Mutating an antibody Fv against a bacterial UPF0033 protein

A proline, set beside a cysteine where a loop runs into a helix, is the landmark of this site on a bacterial UPF0033 domain-containing protein.

Target sequence: MSEFNQELDATGLNCPLPILRCKKAMNGMEVGEVIKVIATDPGAVKDFEAYCNQTGHELLSSGEEDGKFAFLIKKN

Starting Fv: VH: QVQLKESGPGLVAPSQSLSITCTVSGFDLTERAVNWVRQPPEKGLEWLGMIYSEDDTEYNSALKSRLSITKDNSKSQVFLKMNSLQTDDTARYYCAMGNSNGTLGYWGQGTLVTVSA VL: NIMMTQSPSSLAVSAGEKVTMSCKSSQSLDFGGFPRRFLAWYQQKPGQSPKLLIYWASKRDSGVPDRFTGSGSGTDFTLTINSVQTEDLAVYYCHQIMESSTFGGGTKLEIK

No experiment stands behind these structures or binding outcomes; all are computed predictions. Numbering runs sequentially along each chain, not by an antibody scheme. Binder residues are marked heavy or light, and each mutant was compared with the incumbent, the best design up to then.

Initially, light F38 and I97 covered target P16 and L20, and light F31 lay against target I19, K23 and Y51. Heavy E54 and E58 formed salt bridges with target R21 and K24, respectively, while heavy S100 hydrogen-bonded to target N14.

1. There was reason to expect that light F34Y, in CDR-L1, made binding neither stronger nor weaker. The phenylalanine had rested on target D47 and A50. Tyrosine left A50 and hydrogen-bonded to D47, which lost its salt bridge to light R37. The exchange may have cancelled out, and the starting design stayed.

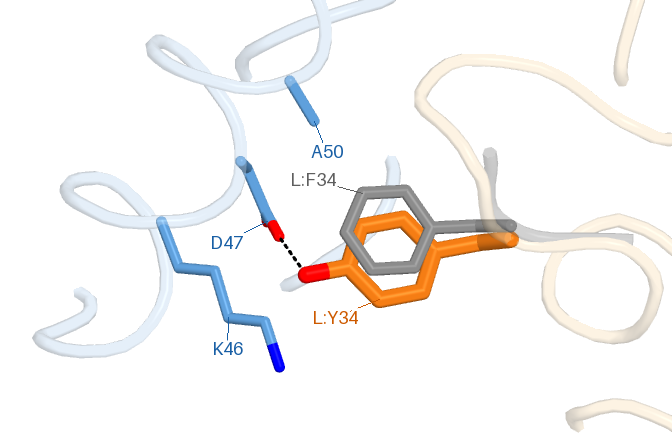
Light F34Y, with the old side chain gray, the new one orange, and target K46, D47 and A50 blue. Each close-up shows one of several predicted models, with close polar atoms joined by dashes; the text goes by what most predictions agree on, which may be fewer bonds.

2. The heavy E54D mutant's predicted affinity rose above the incumbent's. The shorter CDR-H2 side chain kept the salt bridge to target R21, and heavy D56 now joined it. Removing a methylene perhaps let the carboxylates gather more comfortably around the arginine. This mutant became the incumbent.

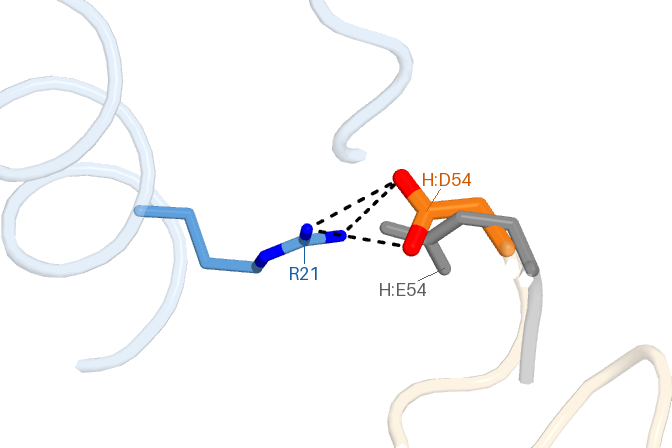
Heavy E54D beside target R21.

3. Given heavy S100T/N101D and light F38W, modelled binding dropped. In CDR-H3, threonine preserved the hydrogen bonds to target N14 and added packing on G12, while heavy position 101 remained peripheral. Tryptophan still covered target P16 and L20, but light I97 lost L20. Crowding was possible, though no single mutation could be blamed, and none was kept.

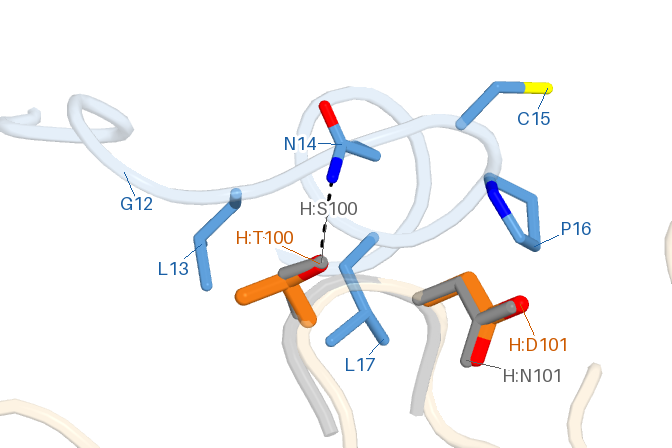
Heavy S100T/N101D along target G12 through L17.

4. Heavy S53I, in CDR-H2, was expected to weaken binding. Neither serine nor isoleucine touched the target consistently, so the contacts offered no explanation. The incumbent stood.

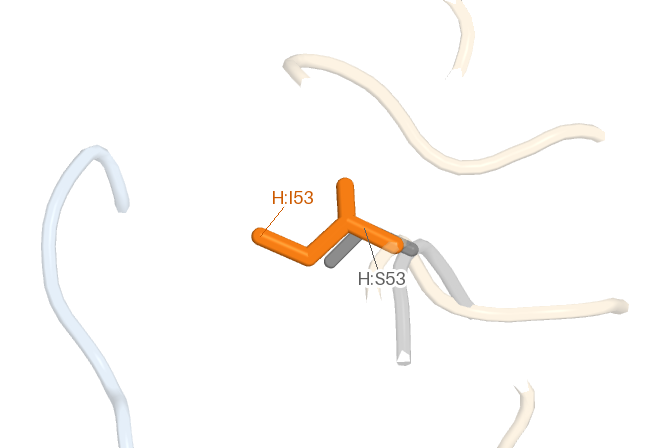
Heavy S53I, with no target residue near enough to draw.

5. The light F38L mutant's computed affinity stayed about level with the incumbent's. Leucine took over this CDR-L1 residue's packing on target P16 and L20. The Fv shifted, bringing light F31 onto those same residues while heavy D56 and T57 let go of target K24. An aliphatic side chain apparently sufficed, but it was not adopted.

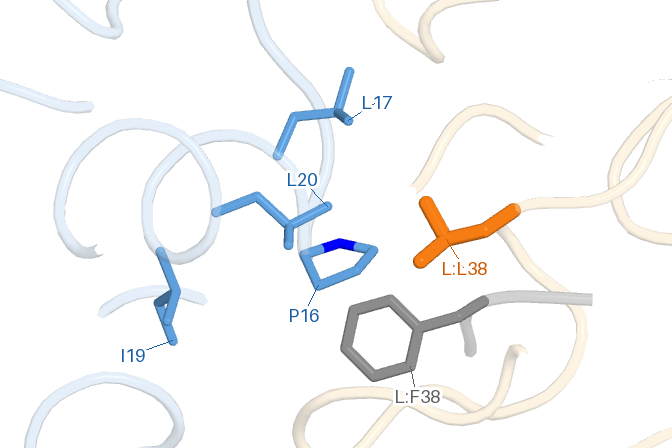
Light F38L with target P16, L17, I19 and L20.

6. With heavy Y52W/S53I and light K59D, predicted binding rose. In a shifted pose, tryptophan kept the tyrosine's contact with target R21 and extended to L13. Heavy I53 now met target D9, whose backbone accepted or donated a hydrogen bond with heavy D54. Light position 59, in CDR-L2, had no lasting contact either way. Since the isoleucine had been unfavorable alone, its effect may have depended on its companions, but credit could not be divided. All three mutations were carried forward.

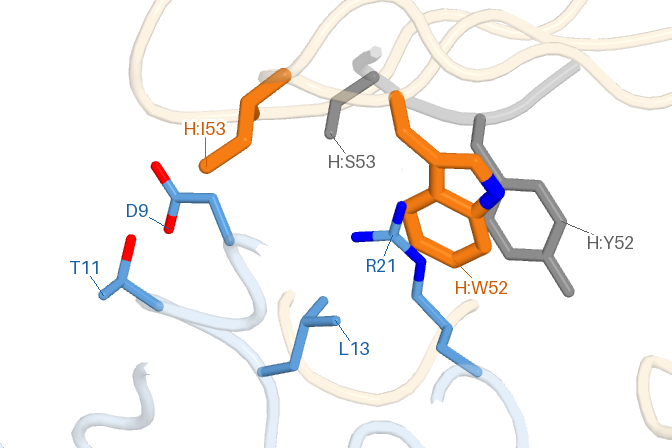
Heavy Y52W/S53I near target D9, T11, L13 and R21.

7. There were grounds to expect that heavy S100H/N101I with light F31V made binding much weaker. Histidine retained the hydrogen bonds to target N14, and heavy position 101 still only grazed the surface. Light F31, however, had spanned target P16, I19, L20 and K23, a patch valine scarcely reached. That lost hydrophobic cover was a plausible cause, though never isolated. The set was discarded.

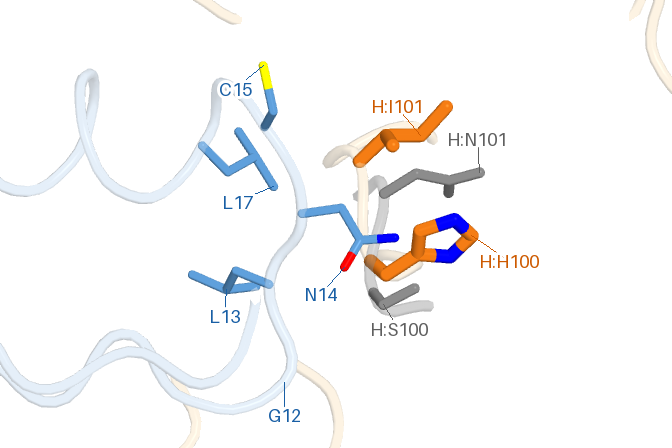
Heavy S100H/N101I beside target G12, L13, N14, C15 and L17.

8. The light M98L mutant's predicted affinity sank below the incumbent's. Both side chains merely brushed target L20 from CDR-L3, yet the Fv moved. The heavy chain gained contacts with target K24 and surrendered others with D9, G12 and L13. The cost may have come from that repositioning, and methionine stayed.

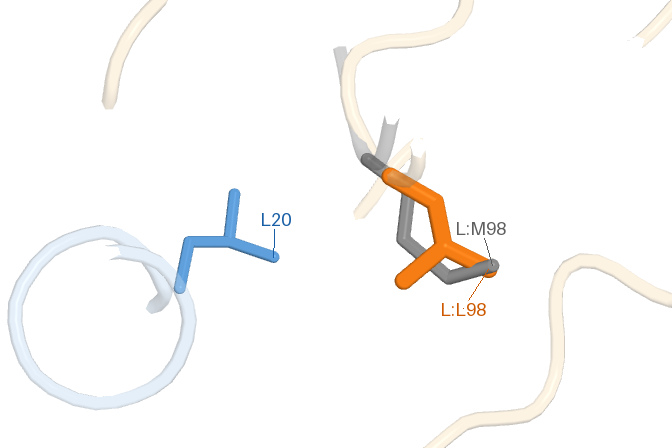
Light M98L near target L20, with the old binder superimposed on the new pose.

9. Given light F38L in the current background, modelled binding stayed roughly level. Phenylalanine had been touching target P16, L17 and L20, whereas leucine held only P16. The contacts did not reveal why so little was lost, and the incumbent remained.

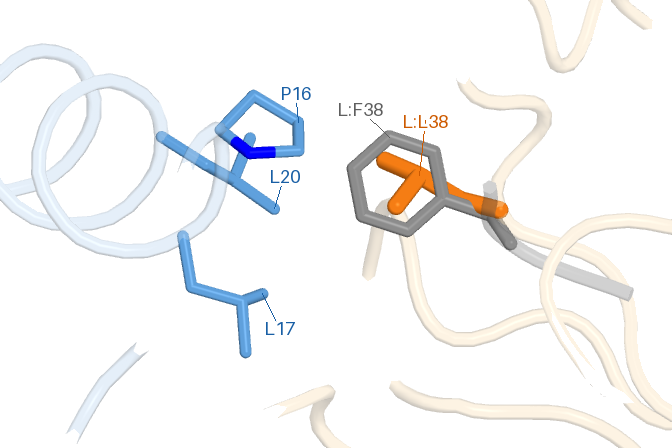
Light F38L against target P16, L17 and L20.

10. Light G32M, in CDR-L1, was expected to strengthen binding. Glycine had made no persistent contact in the incumbent. Methionine lay against target Y51 and Q54, and its backbone hydrogen-bonded to Q54. Its flexible, nonpolar side chain probably covered unused helix surface, and no contacts were lost elsewhere. This mutant became the incumbent.

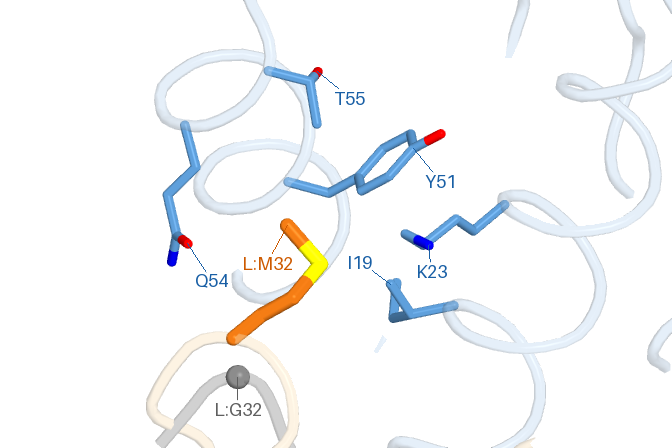
Light G32M among target I19, K23, Y51, Q54 and T55.

11. The light F38Y mutant's computed affinity fell far below the incumbent's. Tyrosine kept target P16 and L20 but lost L17. Light F31 and F34 also came off P16, and light M32 lost its hydrogen bond to target Q54. A hydroxyl is costly to bury and may have unsettled the loop over this greasy patch. Phenylalanine was retained.

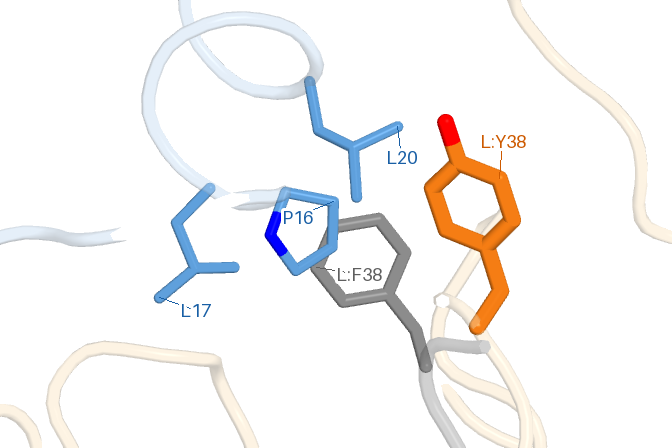
Light F38Y with target P16, L17 and L20.

12. With heavy R32K, in CDR-H1, predicted binding held about steady. Lysine gave up the arginine's hydrogen bond to the target G12 backbone. Heavy S100 bonded there instead, giving up a bond to target N14, and perhaps compensated. The mutation was not taken forward.

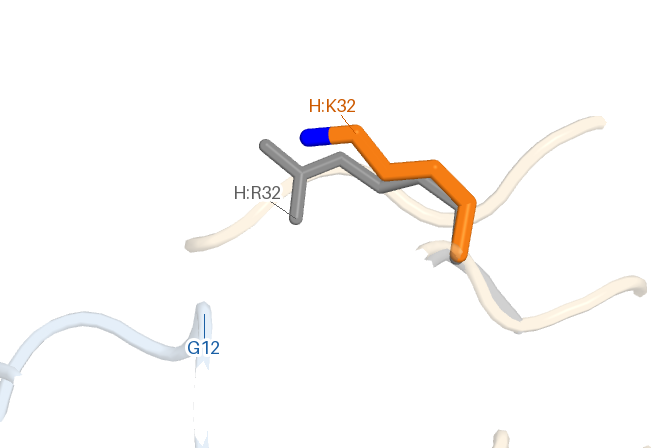
Heavy R32K near target G12.

13. There was reason to expect that light F38L, now alongside light M32, left binding much the same. Leucine kept target P16 and L17 but not L20, while heavy W52 slipped off target L17 and light W56 off target N14. Nonpolar cover of the proline again seemed enough. The incumbent was unchanged.

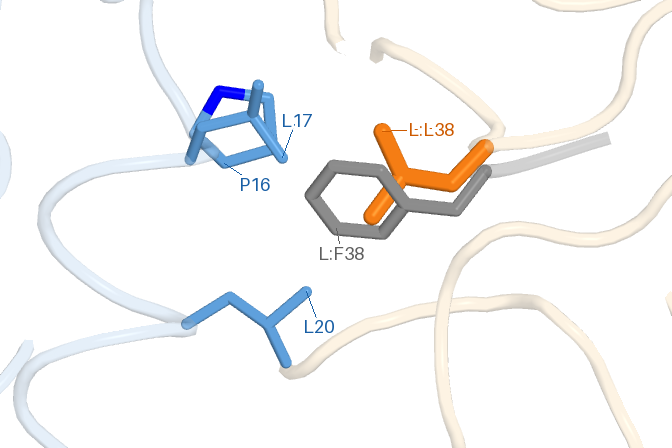
Light F38L beside target P16, L17 and L20.

14. The heavy D54W mutant's modelled affinity sank far below the incumbent's. Tryptophan spread across target E7, L8, D9 and I38, but forfeited the salt bridge to R21 and the hydrogen bond to the D9 backbone. Heavy I53 lost D9 too. Broader packing apparently could not replace a well-placed carboxylate, and aspartate stayed.

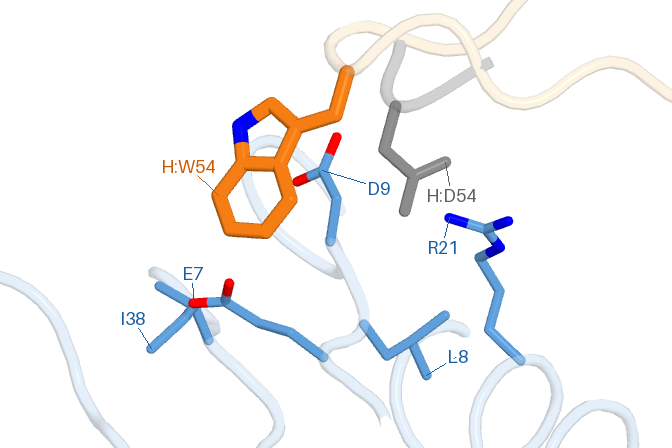
Heavy D54W with target E7, L8, D9, R21 and I38.

15. Given light F38S, predicted binding dropped sharply. Where phenylalanine had covered target P16, L17 and L20, serine only skimmed P16 and L20. The Fv shifted, and heavy-chain contacts with target D9 and G12 broke. Serine was probably too small and polar for this patch, and it was rejected.

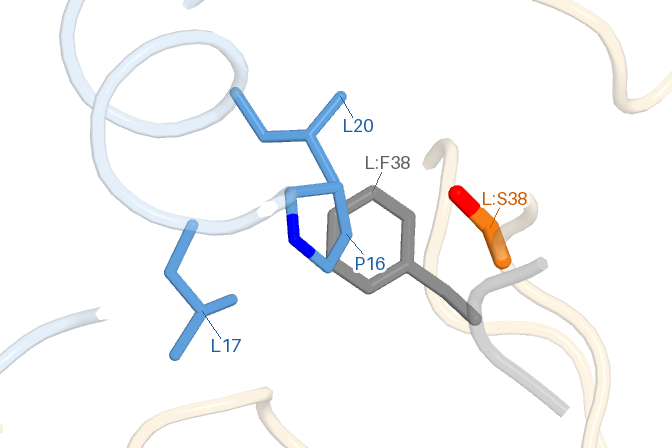
Light F38S facing target P16, L17 and L20.

The best design overall was mutant 10, carrying heavy Y52W/S53I/E54D and light G32M/K59D. It was predicted to bind far better than the starting Fv, and its interface was modelled with confidence.

Final Fv: VH: QVQLKESGPGLVAPSQSLSITCTVSGFDLTERAVNWVRQPPEKGLEWLGMIWIDDDTEYNSALKSRLSITKDNSKSQVFLKMNSLQTDDTARYYCAMGNSNGTLGYWGQGTLVTVSA VL: NIMMTQSPSSLAVSAGEKVTMSCKSSQSLDFMGFPRRFLAWYQQKPGQSPKLLIYWASDRDSGVPDRFTGSGSGTDFTLTINSVQTEDLAVYYCHQIMESSTFGGGTKLEIK

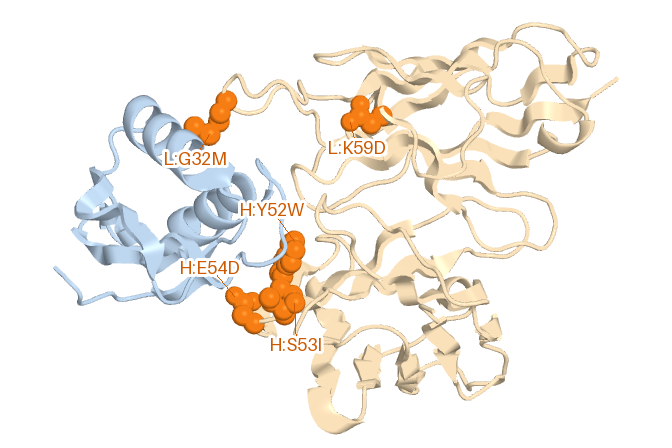
The whole final complex, with the target pale blue, the binder pale orange, and side chains that differ from the start as orange spheres.

For this target, the predictions favored a hydrophobic center supplied by CDR-L1. Light F31, F34 and F38 together covered target P16, L17, I19 and L20, and light M32 extended that cover to target Y51 and Q54. Light position 38 called for a sizeable nonpolar side chain, with phenylalanine and leucine about equal.

Beside that center, they favored an acidic CDR-H2, particularly a short aspartate at heavy position 54, joined by heavy D56 on target R21, with heavy E58 paired to target K24. Heavy W52 and I53 added packing on target L13 and D9, though they were favored only as a set with light K59D. Heavy S100 held target N14 partly through backbone, a bond that survived side-chain changes.

The models argued against tyrosine or serine at light position 38, a bulky aromatic in place of heavy D54, leucine at light position 98, heavy S53I on its own and, less certainly, shrinking light F31.